# Editing a helical minibinder against ZapA

The target was the cell division protein ZapA from an unclassified Bacteroidota bacterium, possibly a single domain of it: MDKYLINITIAGRNYRLKVDNDEEEHVRAAANAINEKIEMFSGNYAFKDKQDLLAMTAISFVSEHMKLKSETEDNAIISVEKLNEIDEILSI

The starting binder was an 80-residue miniprotein: SSEVEESSEELEQVLERKEEMIEELKEKGFPKSLTAGGKIIVAMSENLKEENPDDEEVLEFLLAIARQLEEFMEEMLANS

Predicted complex (target, then binder):
């Protein structure tokens, strides 16, 4: 079996997930990128609630996609409506 | 309660579908940083579900996140 467990840290909390050999490097890099984005949004990422942490991680995921899409398509960010929908979830 | 059990079963199915969609994005050549981020969100969701298996508020929150991510990934797959 080619999949195995690794640990990553998001905003100071540990998570385990199964990866294969091709995924591990990218998952670790994604975790680092997510932590950087959370710090930019928060300035202080001592989160009190795992729900808030998950919501911030989801925002970071969408923001990274919008950045990649802008670099490849040159124009409009089609996902602005999705960011608004995620923001409404954060208001809950 | 039966409402909590129903939400928990739905969440399991949605998270499994998220993993399948992440593999589809990966096969279509989407950036590995993006698909790795999706896997991280699923793992965090599974952890929160495991720690709060009978908390309806947590389950509803996780379902909301999972549905937003599904819609987002569907748009990515449709536009590629």
């Amino acid at each position: 079996m080619d999949k195995y467990l690794i640990n990553i840290t998001i905003a100071g909390r540990n998570y385990r997930l199964k990866v294969d050999n091709d995924e591990e490097e990218h998952v670790r890099a994604a975790a680092n990128a997510i932590n950087e984005k959370i710090e930019m949004f928060s300035g202080n990422y001592a989160f009190k609630d795992k729900q808030d942490l998950l919501a911030m991680t989801a925002i970071s995921f969408v923001s990274e996609h919008m950045k990649l899409k802008s670099e490849t398509e040159d124009n409009a960010i089609i996902s602005v409506e999705k960011l608004n929908e995620i923001d409404e979830i954060l208001s809950i | 309660s039966s409402e909590v059990e129903e939400s928990s079963e739905e969440l399991e199915q949605v998270l499994e579908r998220k993993e399948e969609m992440i593999e589809e994005l990966k096969e279509k050549g989407f950036p590995k940083s993006l698909t790795a981020g999706g896997k991280i969100i699923v793992a965090m969701s599974e952890n929160l579900k495991e720690e709060n298996p009978d908390d309806e508020e947590v389950l509803e929150f996780l379902l909301a996140i999972a549905r937003q991510l599904e819609e987002f990934m569907e748009e990515m797959l449709a536009n590629s």

The site on ZapA combined strand residues, including I8, I10, Y15 and L17, with helical surfaces running from E23 to I34 and from K50 to K69. Its hydrophobic side chains were bordered by charged ones such as D22, E23 and K50. The binder laid its second helix across this surface, with its third helix alongside.

All structures and binding outcomes here were computed predictions, not measurements. Each mutant was made from the running best and compared with it.

## 1. A64T/L69N

The A64T/L69N mutant was predicted to bind about as well as the starting design. In binder helix 3, position 64 lost a glancing contact with target I89, and the polar N69 only grazed target F61, against which leucine had packed. Binder F72 also lost touch with target V62. These contacts appeared dispensable in this setting, but the edits were not kept.

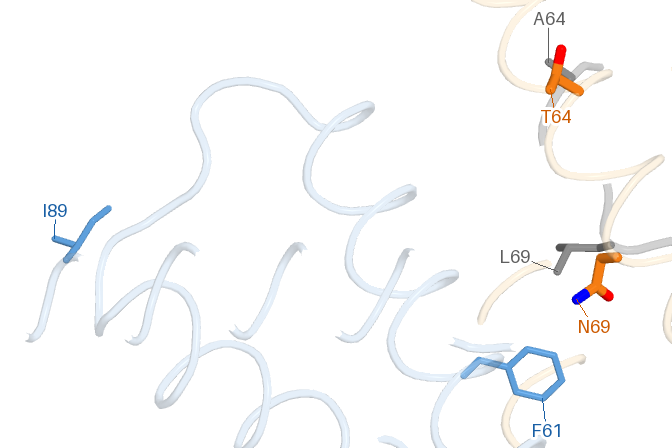
A64T and L69N near target F61 and I89, with old side chains in gray, new ones in orange and target residues in blue. Here and below, any dashes link polar atoms that lie close in one sampled model; the text counts only contacts that most of the models share.

## 2. M44F/S45N/F61Y/Q68N

M44F/S45N/F61Y/Q68N was predicted to weaken binding greatly, and was discarded. No reliable pose emerged, so only the old contacts offered clues. Binder M44 had nestled among target I10, Y15, L53, L54 and T57, where a rigid ring might fit less well than flexible methionine. Binder S45 and F61 had also met target L54, and binder Q68 had touched target E85, so no single edit could be blamed.

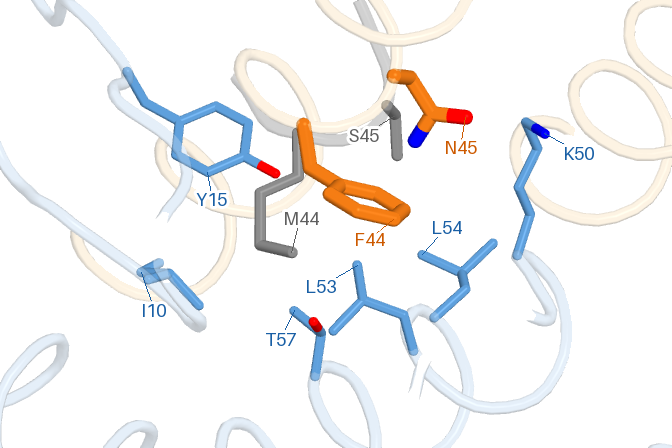
M44F and S45N with target I10, Y15, K50, L53, L54 and T57.

## 3. K32R/L34R/N47D/F72V

For the K32R/L34R/N47D/F72V mutant, predicted binding deteriorated, and it was set aside without a dependable pose. Binder L34 and F72 had both packed against target F61 and H65, so adding charge at one and shrinking the other might have undermined a shared patch. Binder K32 had rested on target H26, and binder N47 on target Y15 and K50. The effects of those two edits could not be separated from the rest.

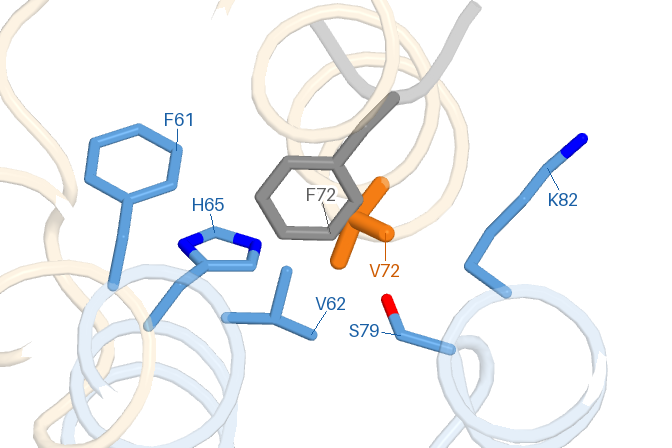
F72V, laid onto the earlier design's pose, with target F61, V62, H65, S79 and K82.

## 4. L34Y/K39F

The L34Y/K39F mutant was predicted to bind far less strongly than the running best, and was dropped. Its position on the target was uncertain. Tyrosine might have crowded target F61 and H65, where binder L34 had fitted. Phenylalanine could make neither binder K39's salt bridge to target E23 nor its hydrogen bond to the backbone of target K18, though ring bulk was an equally possible cause.

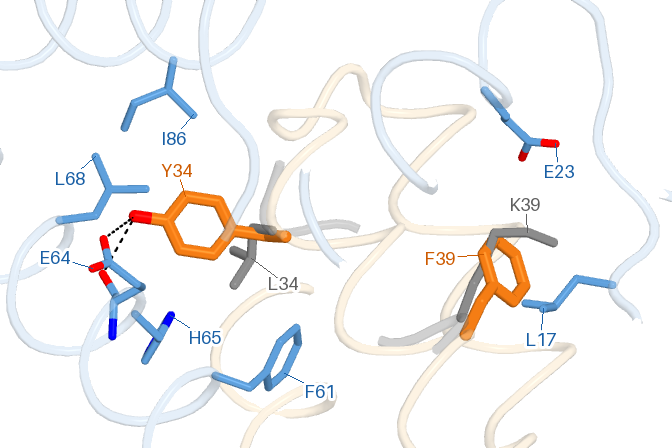
L34Y and K39F with target L17, E23, F61, E64, H65 and L68.

## 5. I41S/S45N

With I41S/S45N included, the binder was expected to underperform the running best, so neither edit was kept. No convincing complex formed in the model. Binder I41 had covered target A58 and F61, a nonpolar surface poorly matched by a small, polar serine. Binder S45 had merely brushed target L54, but asparagine there could also have contributed.

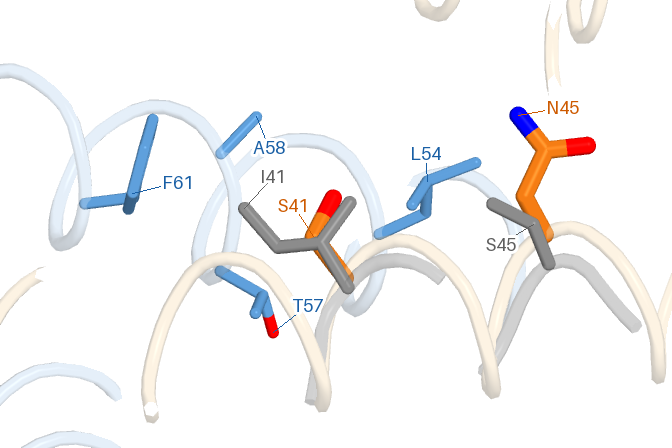
I41S and S45N with target L54, T57, A58 and F61.

## 6. L34V/G37A/K39E/L62F

Against the running best, L34V/G37A/K39E/L62F was predicted to bind far more weakly, and was rejected with its pose unresolved. K39E put a negative charge where lysine had paired with target E23, making repulsion plausible. L34V shortened a side chain that had reached target F61 and H65. G37A added bulk near target A30 and F61, and L62F near target L54, with unknown individual effects.

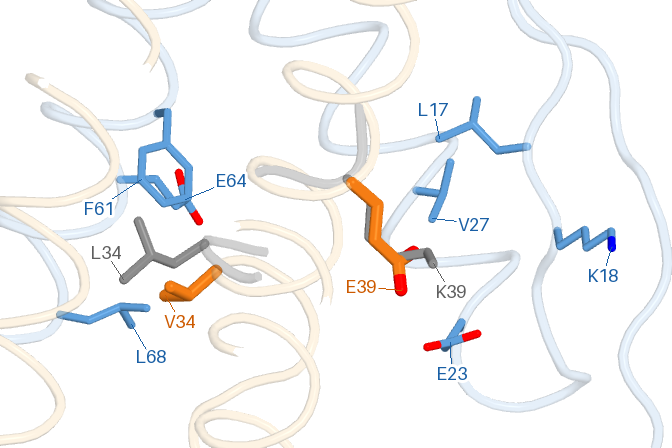
K39E and L34V with target L17, K18, E23, V27, F61, E64 and L68.

## 7. I40E/E51Q

I40E/E51Q was predicted to weaken binding sharply, gave no trustworthy pose and was discarded. Binder I40 had filled a hydrophobic pocket lined by target I8, I10, V27, A30, A31 and I34. Burying a carboxylate there would mean stripping away its water without supplying a partner charge, the likeliest source of the loss. E51Q also removed a salt bridge to target K50.

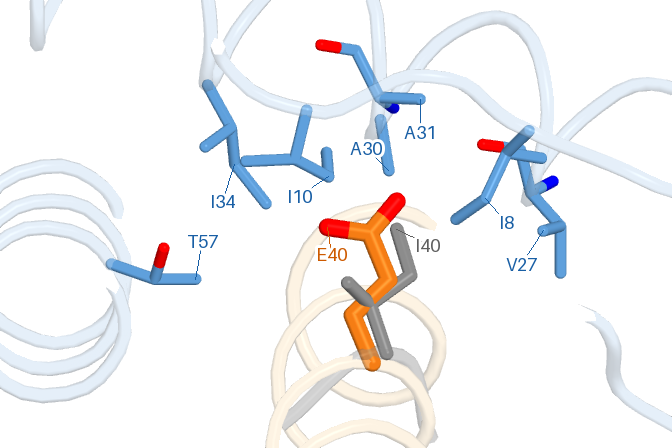
I40E, laid onto the earlier design's pose, with target I8, I10, V27, A30, A31, I34 and T57.

## 8. E23I/N47A

For the E23I/N47A mutant, predicted binding remained essentially unchanged, and the running best stayed. E23I removed a like charge near the target's own E23, but binder K26 lost its salt bridge to target D20 and its packing on target E23. Binder A47 still touched target Y15, without asparagine's hydrogen bond to target K50. Relief from repulsion might have offset these losses, or all may have mattered little.

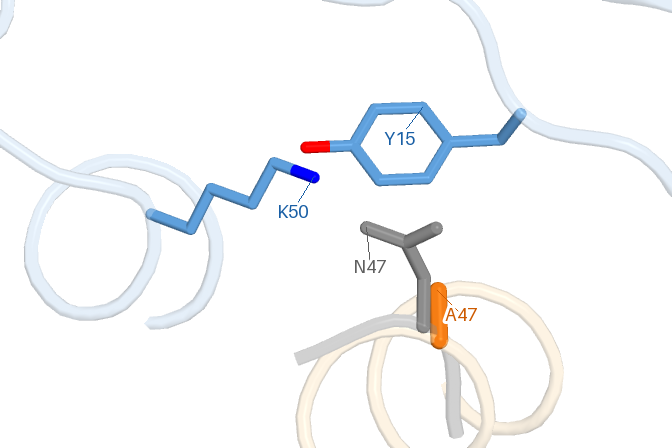
N47A with target Y15 and K50.

## 9. G38T/Q68L

The G38T/Q68L mutant was predicted to bind about as strongly as the running best, and was not adopted. Binder T38 skimmed target F61, as glycine had. Binder L68 kept glutamine's contact with target E85 and added hydrophobic packing on target I86 and I89. The contacts did not explain why this brought no gain.

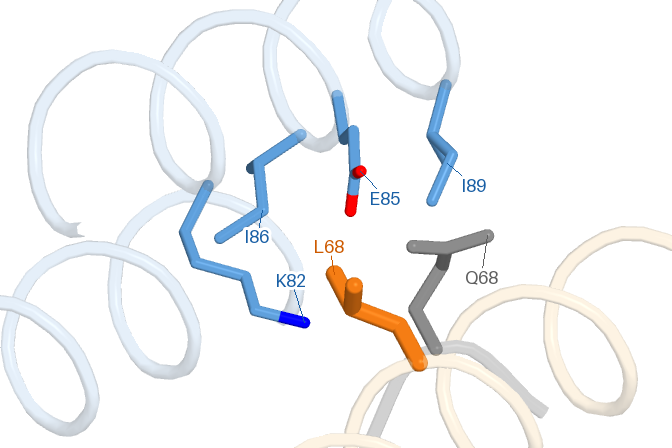
Q68L with target K82, E85, I86 and I89.

## 10. I40L/A43S/E71Q/F72L

With I40L/A43S/E71Q/F72L included, the binder was expected to fall far behind the running best. It could not be placed reliably and was dropped. Leucine branches differently from isoleucine and might have misfitted the pocket around binder position 40, while A43S brought a hydroxyl against nonpolar target L17. E71Q removed a salt bridge to target K82, and F72L a ring beside target F61, V62 and H65. Individually conservative edits could thus be costly together.

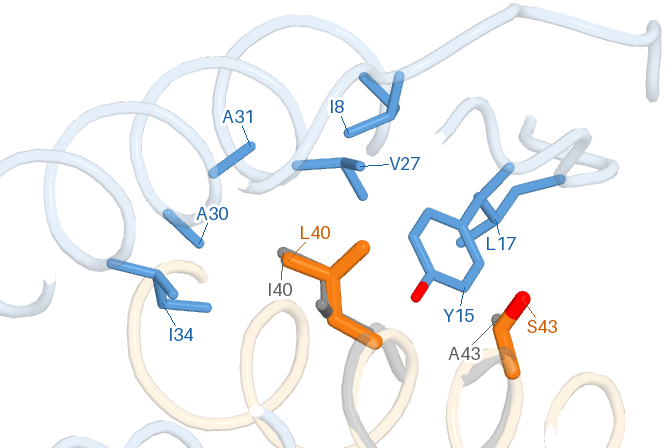
I40L and A43S with target I8, Y15, L17, V27, A30, A31 and I34.

## 11. K32R/N47D

Against the running best, K32R/N47D was predicted to bind more tightly, and it became the new running best. Binder R32 kept lysine's packing on target H26 and gained a salt bridge to target D22. Binder D47 stayed against target Y15 and turned a hydrogen bond with target K50 into a salt bridge. Matching charges at both ends of helix 2 probably helped. Both edits had appeared in mutant 3, which pointed to L34R, F72V or their combination as the problem there.

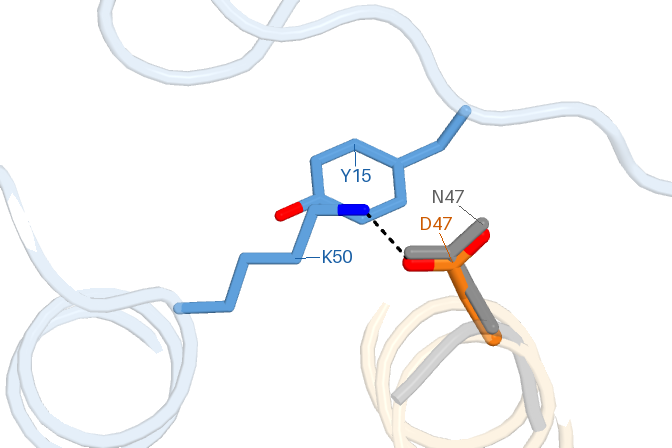
N47D with target Y15 and K50.

## 12. K26R/D47M/E51R/M76I

K26R/D47M/E51R/M76I was predicted to weaken binding severely, and was discarded with no settled pose. Binder D47 and E51 had both paired with target K50. Neutralizing one and reversing the other probably turned attraction into repulsion. K26R preserved the positive charge facing target D20 and E23, and M76I altered a residue only lightly touching target L68 and K69, making them less obvious causes.

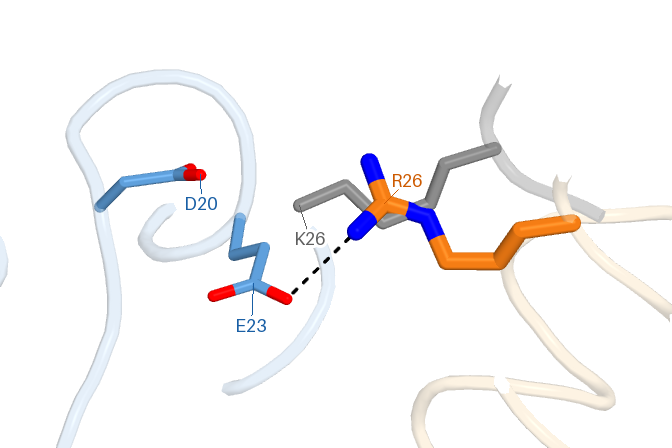
K26R with target D20 and E23.

## 13. G37T/K39M/V58I/I65T

For the G37T/K39M/V58I/I65T mutant, predicted binding improved, and all its edits were carried forward. Binder T37 packed on target F61, which glycine had only grazed. Binder M39 gave up lysine's salt bridge and hydrogen bond, but left behind a like charge near target K3 and packed on target E23 and V27. A flexible, neutral chain apparently suited this spot.

Binder I58 still just brushed target Q51, and binder T65 made no lasting contact. Elsewhere, binder S33 gained a hydrogen bond to target E64, binder L34 packed on that same residue, and binder M73 reached target F61. The gain could not be assigned to one edit.

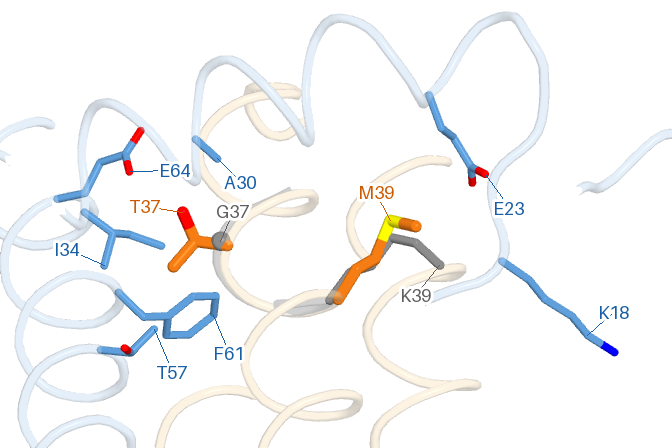
K39M and G37T with target K18, E23, A30, I34, T57, F61 and E64.

## 14. S33N/L48I/L69N/M76N

The S33N/L48I/L69N/M76N mutant was predicted to bind much less strongly than the running best. It lacked a reliable pose and was rejected. Binder L69 and M76 both packed on target F61 by this stage, so two asparagines might have stripped its nonpolar cover, although L69N had been tolerated in mutant 1. S33N could have disturbed the hydrogen bond to target E64, and L48I the fit against target K50 and Q51.

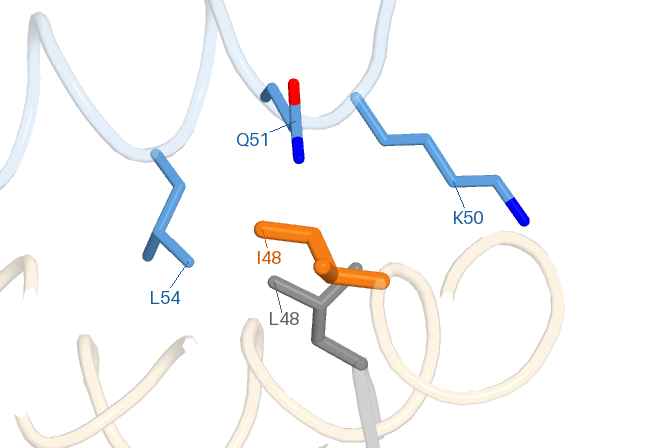
L48I with target K50, Q51 and L54.

## 15. E71S/F72V

With E71S/F72V included, the binder was expected to outbind the running best, and took its place. Binder position 71 had no stable target contact before or after. The smaller binder V72 kept target H65 but lost target F61 and V62, while binder L34 lost target H65. Binder E75, however, gained a salt bridge to target K69, perhaps because helix 3 settled differently. The ring at position 72 was dispensable in this background, casting further suspicion on L34R in mutant 3.

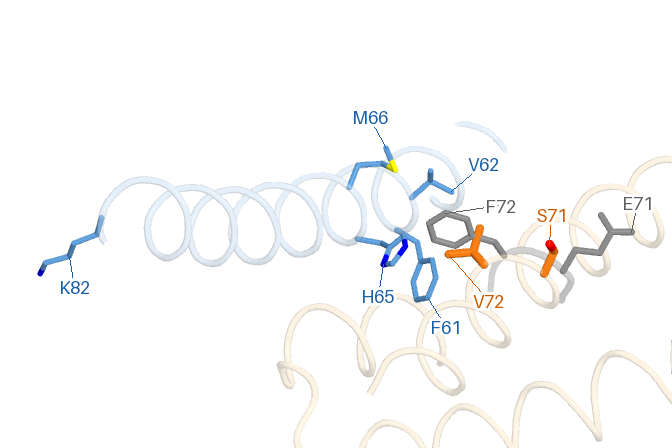
F72V and E71S with target F61, V62, H65, M66 and K82.

## 16. P31K/L34V/S45D/E75R

Against the running best, P31K/L34V/S45D/E75R was predicted to bind far more weakly, and was dropped without a credible pose. E75R faced target K69 with a like charge, and S45D put an acid beside hydrophobic target L54. P31K replaced a rigid loop residue resting on target L68, while L34V shortened the reach toward target F61 and E64. Any of these could have contributed.

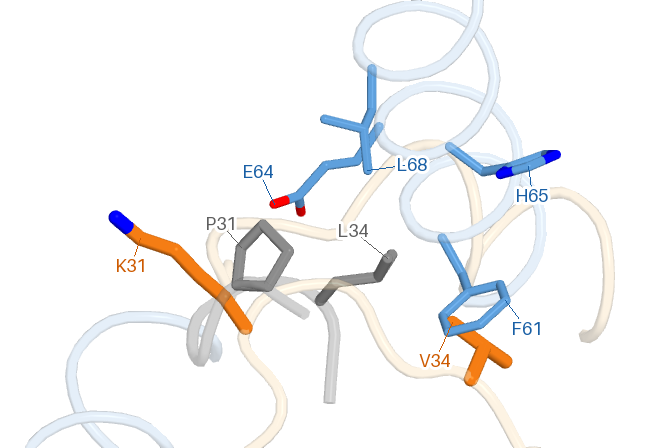
L34V and P31K, laid onto the earlier design's pose, with target F61, E64, H65 and L68.

## 17. S45I/E75D

S45I/E75D was predicted to weaken binding greatly, and was not kept. Yet binder D75 retained the salt bridge to target K69, and binder I45 packed on target L54, which serine had scarcely reached. Binder T65 also met target L54 and binder F61 met target I89, while binder I41 lost target L54. Isoleucine might have displaced its neighbor, but the contacts did not account for so large a drop.

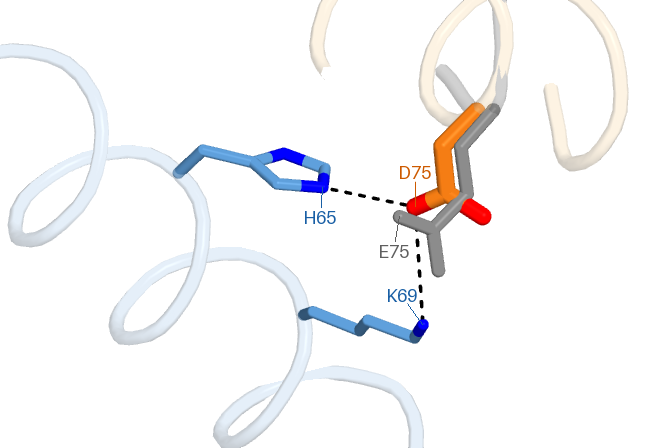
E75D, with the old binder laid onto the new pose, beside target H65 and K69.

## The final design

Mutant 15 was the best overall, with a confidently modeled interface and predicted binding far stronger than at the start. It carried K32R/G37T/K39M/N47D/V58I/I65T/E71S/F72V.

Its sequence was: SSEVEESSEELEQVLERKEEMIEELKEKGFPRSLTATGMIIVAMSEDLKEENPDDEEILEFLLATARQLESVMEEMLANS

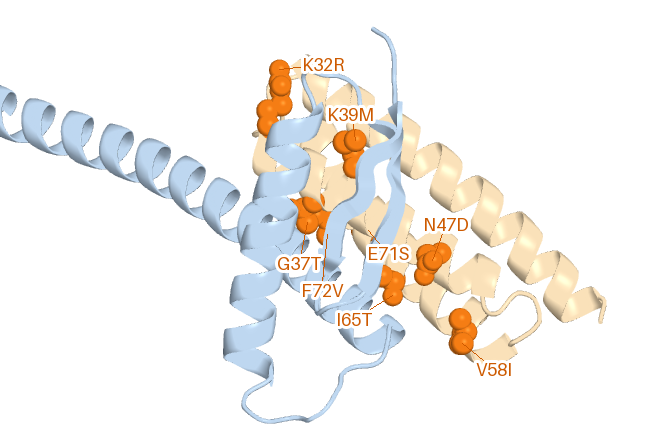
The whole final complex, with the target in pale blue, the binder in pale orange and side chains that differ from the start as orange spheres.

## What this target wants from a binder

The predictions favored a hydrophobic face on binder helix 2: I40 in the pocket around target I8, V27 and I34, I41 against target A58 and F61, A43 against target L17, and M44 against target Y15, L53 and L54. Target F61 was a hub for packing, covered also by binder L34, T37, L69, M73 and M76. Flexible, neutral methionine suited binder position 39, and valine sufficed at 72.

Around this core, the predictions favored complementary charges: binder R32 toward target D22, binder D47 and E51 toward target K50, and binder E75 toward target K69.

They disfavored polar or charged residues in the core, like charges facing target E23, K50 or K69, and aromatic rings at binder positions 34, 39 and 44. Every mutant that altered binder L34, I40 or S45 fared worse, so these were best left alone. Because edits always came in groups, these preferences remained inferences, and added hydrophobic contact did not by itself ensure better predicted binding.